# A minibinder against precorrin-2 dehydrogenase

The starting design is a helical minibinder of 87 residues that lays its second helix against precorrin-2 dehydrogenase from Eubacteriales.

Target sequence: MAYFPLFVDLEGRQVLVVGGGKIAVRRVRTLLEFGCQITVVSPEVCEELREKVLWKKKRYDETDLESPGNVGEASRFIFVLAAAAPEVNEKIVCDCRKKKIPVNNASNRDQCDFYFPGIAKDGDTVVGITSGGGDHRLAAKISAAVRQILRTISV

Starting binder: MSFEELAEELLEELKEDLEQIRKENPGVSKEELEKLLLQKKQFYMDMLLFIFENPDKFNISEEEYEEHLKEFAEEAKKEVERVLRQQ

Structure prediction before any mutation:
Amino acid sequence: MAYFPLFVDLEGRQVLVVGGGKIAVRRVRTLLEFGCQITVVSPEVCEELREKVLWKKKRYDETDLESPGNVGEASRFIFVLAAAAPEVNEKIVCDCRKKKIPVNNASNRDQCDFYFPGIAKDGDTVVGITSGGGDHRLAAKISAAVRQILRTISV
Amino acid sequence: MSFEELAEELLEELKEDLEQIRKENPGVSKEELEKLLLQKKQFYMDMLLFIFENPDKFNISEEEYEEHLKEFAEEAKKEVERVLRQQ
């Protein structure tokens, strides 16, 4: 596998996150720093996020792939993060493939059109870190070291 | 390897690193030693959080992962306190 790092401009784009658990919440927090409009489909989501996203308090179904659509003619989700139960995530992947919407399945690496990296950010400087399917422990160590460096330089 | 096994390995590495920090810094104040220990604890916490963001490598529920993360944080806190008492 060869994960090429691209920086995608998310300003004003629409993103769908399915799920309200800890993985979903962490990814939403990250995405909120990049100016995208986030729709979350889940029965529950932590209160912190309720005023920051377009929360659809429900279980996922295929009609949720149709964005709320309006502003800027960008009516379609640029991508979908499937971060619910594995069975639900597999259905989301299938539905996304029918509509040719890029999808990341948080529970199955083989069903990802793109990788959601570890992100460290300091102002406009963004660092993306991935194991590349290799040694996840080494990637985690590098991520921790980068975060520590950023804390030092920013002081 | 399971997530539990990885977390246990990281905890043992943390314990070794905290003890090494104490040994390498004889005569520093307890406040300065605590700062160094907490920086190392944060390093390992950052590692676990990064690994959690990629859970597809582990067959583990979010609830089970959260339990292991809380256990790690508690054990790490206890170890920092233990090492400080030895200074």

Binder Phe43, Asp46, Met47 and Phe50 cover a target helix around Ala140 and Ala144, while binder Glu9 and Glu13 form salt bridges with target Arg137. The binder's following loop and third helix reach toward target Lys22 and Ile23.

All structures and outcomes here come from prediction, not from measurement. Each round makes replacements in the reference, the best binder so far.

## The second helix and its flanks

Problem 1. Should I prioritize p.Pro55Ile when choosing which binders to make?

Solution. No particular reason; predicted binding is about the same. This loop position trades target Ile23 for target His136. Binder Asp56 gains a salt bridge to target Arg27, but hydrogen bonds disappear elsewhere, and the start remains the reference.

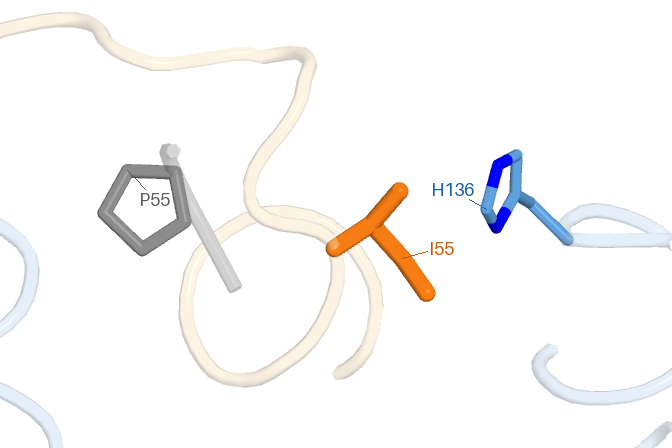
p.Pro55Ile near target His136, with the old binder laid onto the new pose (old side chain gray, new orange, target blue). Dashes in these pictures mark polar contacts in a single prediction; a bond that most other predictions lack is treated as absent in the text.

Problem 2. How is binding affected by p.Met47Phe/p.Asp56Tyr?

Solution. Negatively, in the prediction. In the reference, binder Met47 rests on target Ala140 and Lys141, and binder Asp56 on target Ser107 to Arg109. The variant cannot be placed reliably; either ring might crowd its site.

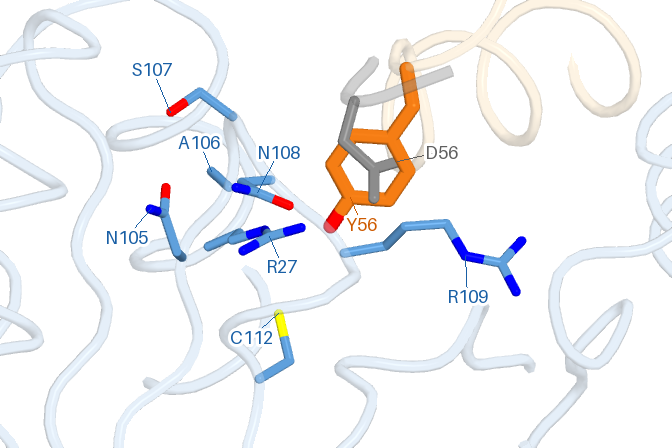
p.Asp56Tyr with target Arg27, Ser107, Asn108 and Arg109.

Problem 3. Which direction does binding move with p.Phe43Leu?

Solution. Sharply downward, as computed. Binder Phe43 covers target Lys141, Ala144 and Ala145, whereas the leucine variant has no dependable pose. A broad ring probably covers these small alanines better than a branched chain.

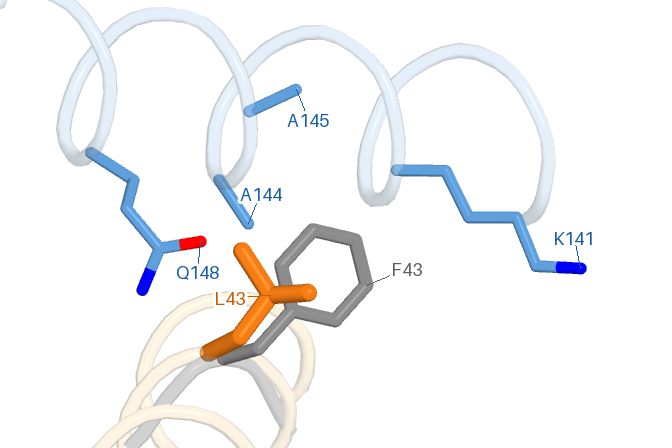
p.Phe43Leu facing target Lys141, Ala144, Ala145 and Gln148.

Problem 4. Does the p.Asp56Pro variant bind the target more tightly than the reference?

Solution. No, modelled binding is essentially unchanged. Proline gives up the contact with target Ser107 to Arg109, while binder Glu53 gains a salt bridge to target Arg26. The original loop contact seems replaceable.

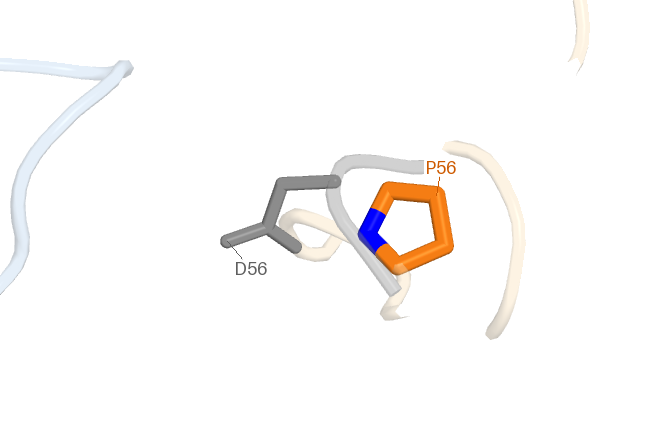
p.Asp56Pro, with the old binder laid onto the new pose and no target residue near enough to draw.

Problem 5. Should I prioritize p.Leu10Glu/p.Met47Trp?

Solution. No, deprioritize it; predicted binding falls steeply, and no reliable pose emerges. Binder Leu10, in the first helix, only grazes target Arg137, so glutamate might instead disturb the binder's own packing. Tryptophan may also be too bulky against target Ala140 and Lys141.

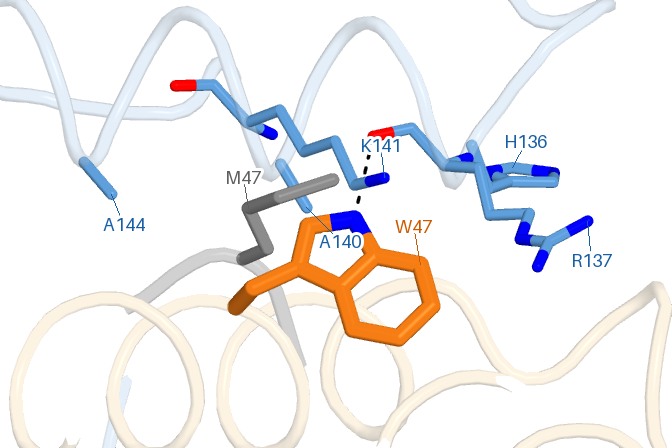
p.Met47Trp beside target Arg137, Ala140, Lys141 and Ala144.

Problem 6. How is binding affected by p.Phe50Ile?

Solution. Negatively, as modelled. Binder Phe50 nestles among target Gly118, Ile129, Ala139, Ala140 and Ser143. The variant's placement is uncertain, but the shorter isoleucine probably cannot fill this hollow.

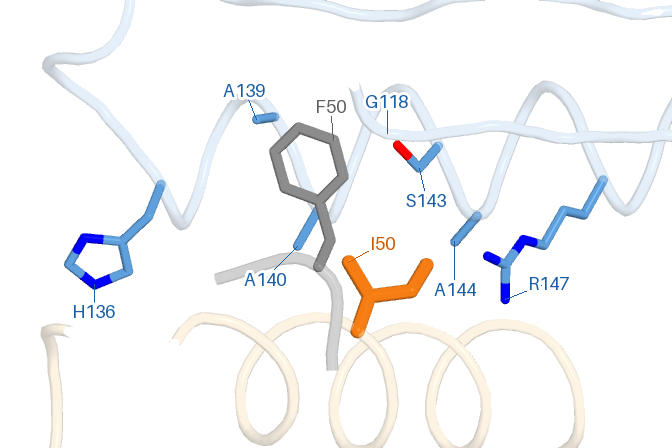
p.Phe50Ile among target Gly118, Ala139, Ala140 and Ser143.

Problem 7. Which direction does binding move with p.Met47Ile?

Solution. Nowhere; the prediction stays about flat. Isoleucine keeps methionine's contacts with target Ala140 and Lys141, although the binder shifts and its Glu53 pairs with target Arg147. A medium-sized hydrophobic side chain appears sufficient.

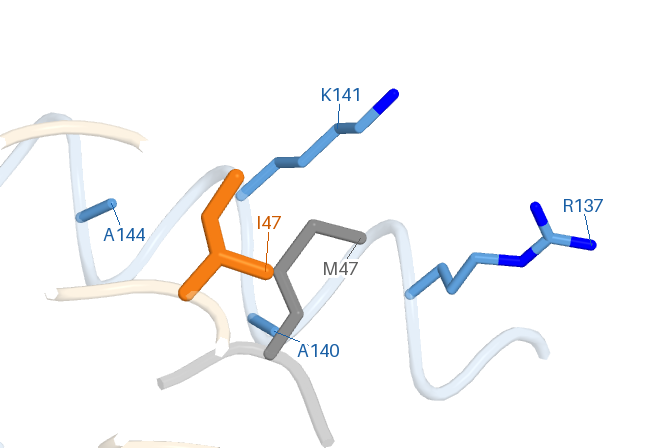
p.Met47Ile against target Arg137, Ala140, Lys141 and Ala144.

Problem 8. Does the p.Glu13Val variant bind more tightly than the reference?

Solution. No; predicted binding is far weaker. Valine cannot form the first helix's salt bridge from this position to target Arg137, and the pose becomes uncertain, suggesting that the charge helps anchor the binder. The start is still the reference.

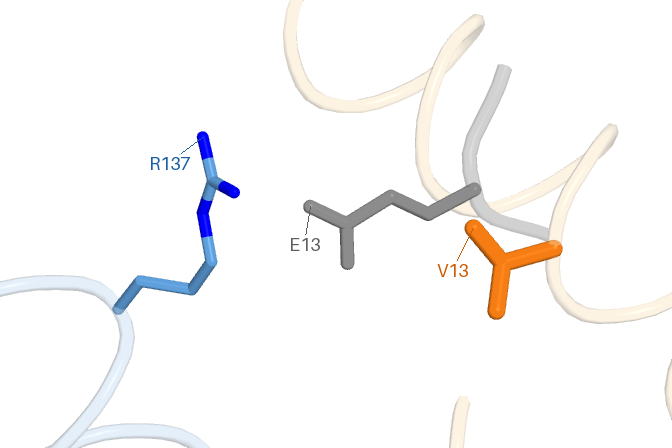
p.Glu13Val opposite target Arg137.

## Along target His136 to Arg151

Problem 9. Should I prioritize p.Phe50Tyr/p.Ile51Phe?

Solution. Yes, prioritize it; predicted binding rises, and this becomes the reference. Binder Tyr50 keeps target Ala139, Ala140 and Ser143 but loses Gly118 and Ile129. Binder Phe51 extends beyond isoleucine's partner, target Ala140, to His136 and Arg137. That wider coverage may help, as may new salt bridges to target Arg147 and Arg29, but neither replacement can be credited alone.

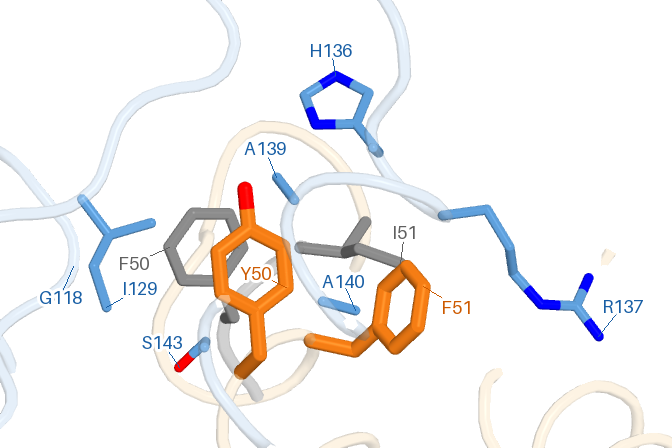
p.Phe50Tyr/p.Ile51Phe with target His136, Arg137, Ala139, Ala140 and Ser143.

Problem 10. How is binding affected by p.Asn54Gln?

Solution. Positively, as computed, so Gln54 joins the reference. At the end of the second helix, asparagine's hydrogen bond to target His136 gives way to a faint contact with target Gly118. These contacts do not explain the gain.

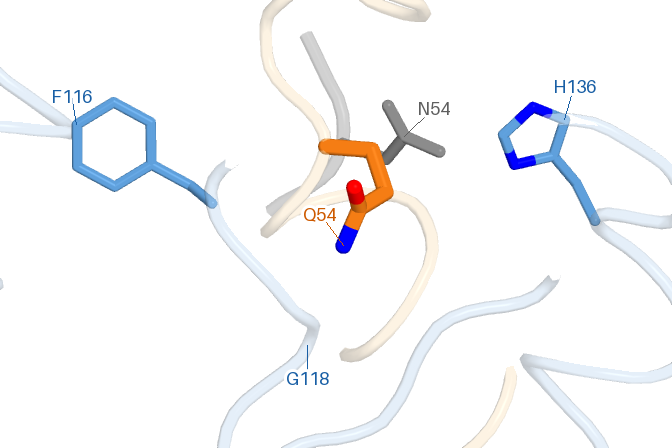
p.Asn54Gln near target Phe116, Gly118 and His136.

Problem 11. Which direction does binding move with p.Asp46Phe?

Solution. Far downward, in the prediction. The ring keeps aspartate's contacts with target Ala144 and Arg147 and adds Gln148, but it only leans on target Arg151, where aspartate forms a salt bridge. Extra packing apparently cannot replace charge between these arginines.

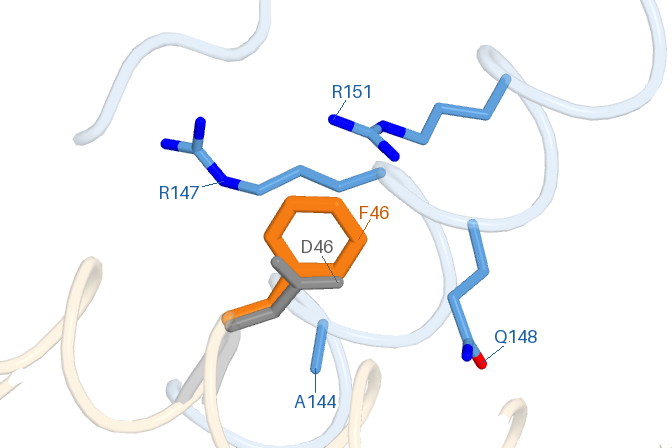
p.Asp46Phe beside target Ala144, Arg147, Gln148 and Arg151.

## The binder's loop and neighbouring helices

Problem 12. Does the p.Asn59Asp variant bind more tightly than the reference?

Solution. No, expected binding is essentially unchanged, and Asn59 stays. Its loop contact with target Lys22 becomes a salt bridge, while binder Ser61 loses that lysine. The effects may cancel.

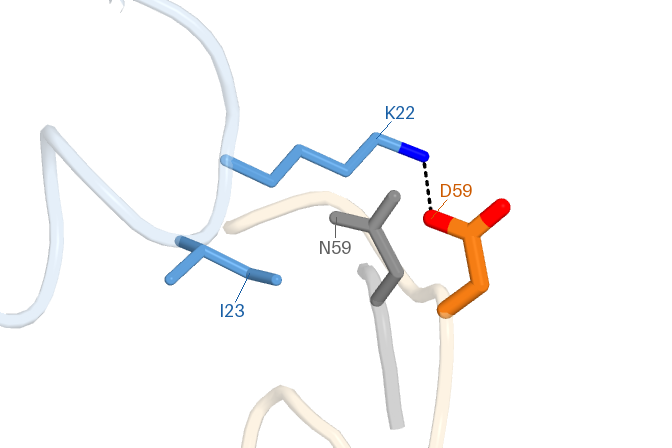
p.Asn59Asp near target Lys22 and Ile23.

Problem 13. Should I prioritize p.Glu13Leu/p.Asp46Pro?

Solution. No, deprioritize it; computed binding falls sharply, with no trustworthy pose. The pair removes acids that bridge to target Arg137 and Arg151, and proline may also distort the second helix.

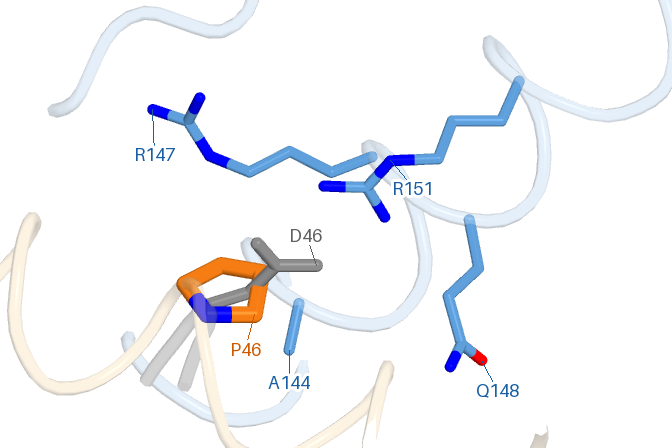
p.Asp46Pro near target Ala144, Arg147 and Arg151, with the variant laid onto the earlier pose.

Problem 14. How is binding affected by p.Met47Phe/p.Lys57Ser?

Solution. Negatively, as predicted. Binder Phe47 still meets target Ala140 and Lys141, but binder Phe43 loses that lysine. In the loop, serine scarcely reaches target His136, which binder Lys57 rests against. Either the added bulk or the shorter reach could be responsible.

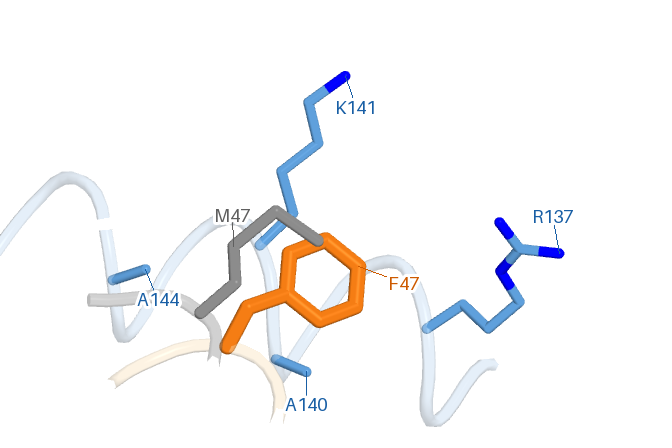
p.Met47Phe facing target Arg137, Ala140, Lys141 and Ala144.

Problem 15. Which direction does binding move with p.Ala7Tyr/p.Tyr50Phe?

Solution. Downward, as modelled. Binder position 7, in the first helix, has no lasting target contact either way. Binder Phe50 keeps tyrosine's partners and adds target Ile129, yet contacts with target Lys22 are lost elsewhere. The hydroxyl may matter, or binder Tyr7 may act indirectly.

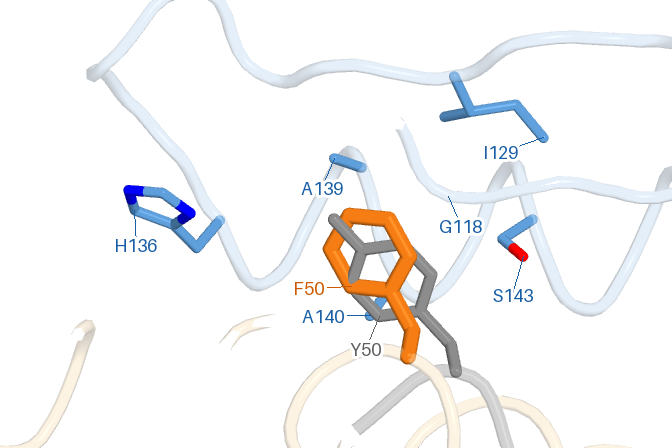
p.Tyr50Phe among target Gly118, Ile129, Ala139, Ala140 and Ser143.

Problem 16. Does the p.Phe52Glu/p.Asp56Trp variant bind more tightly than the reference?

Solution. No; predicted binding is much weaker. Binder Glu52 still touches target Arg26 but lacks the earlier backbone hydrogen bond. Binder Trp56 lies against target Arg109 and Tyr115, where aspartate only brushes Arg109. Meanwhile, binder Phe43 and Phe51 lose target Lys141 and Arg137 respectively, suggesting that the pair unsettles the central packing.

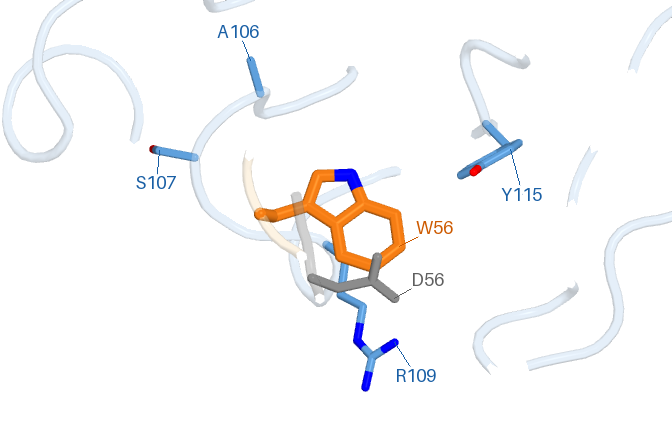
p.Asp56Trp near target Arg109 and Tyr115, with the old binder laid onto the new pose.

Problem 17. Should I prioritize p.Pro55Asp?

Solution. Yes, prioritize it; computed binding rises, and it is carried forward. This loop position leaves target Ile23, Arg26 and Arg27 for His136. Binder Tyr50 also gains that histidine, and binder Gln54 settles onto target Gly118, although binder Glu62 nears the like-charged target Glu48. Isoleucine reaches the same histidine without benefit in round 1, so aspartate's polarity or the intervening replacements may matter.

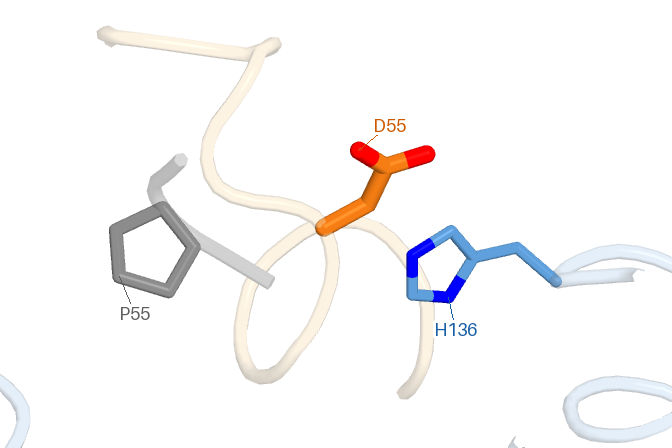
p.Pro55Asp beside target His136, with the old binder laid onto the new pose.

## The whole interface

The best design carries p.Phe50Tyr/p.Ile51Phe/p.Asn54Gln/p.Pro55Asp. Its interface is confidently modelled, and its predicted binding is far better than the start's.

Best binder: MSFEELAEELLEELKEDLEQIRKENPGVSKEELEKLLLQKKQFYMDMLLYFFEQDDKFNISEEEYEEHLKEFAEEAKKEVERVLRQQ

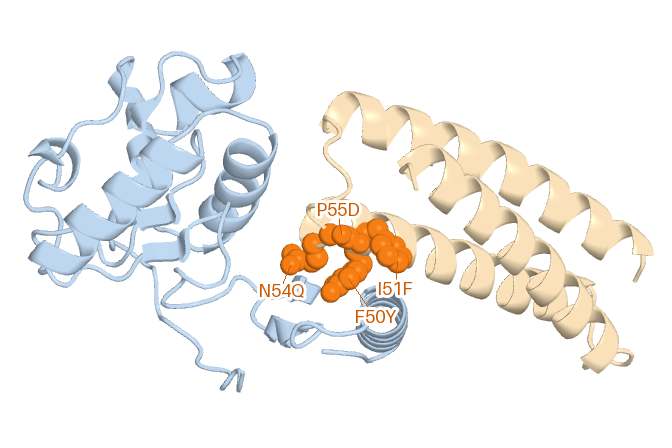
The whole complex, with the target pale blue, the binder pale orange and side chains that differ from the start as orange spheres.

The predictions favor a hydrophobic helix face over target Ala140 and Ala144, bracketed by acids. Binder Glu9 and Glu13 pair with target Arg137, and binder Asp46 with target Arg151. Between them, the favored binder has an aromatic Phe43, a medium-sized methionine or isoleucine at 47, and the rings of Tyr50 and Phe51 together. Farther along, it keeps Phe52 against target Arg26 and places polar Gln54 and Asp55 by target Gly118 and His136.

The predictions argue against removing the acids at binder positions 13 and 46, or trading the rings at 43 and 50 for branched chains. Aromatics at binder positions 47 and 56 also look unfavorable, though they appear only alongside other replacements.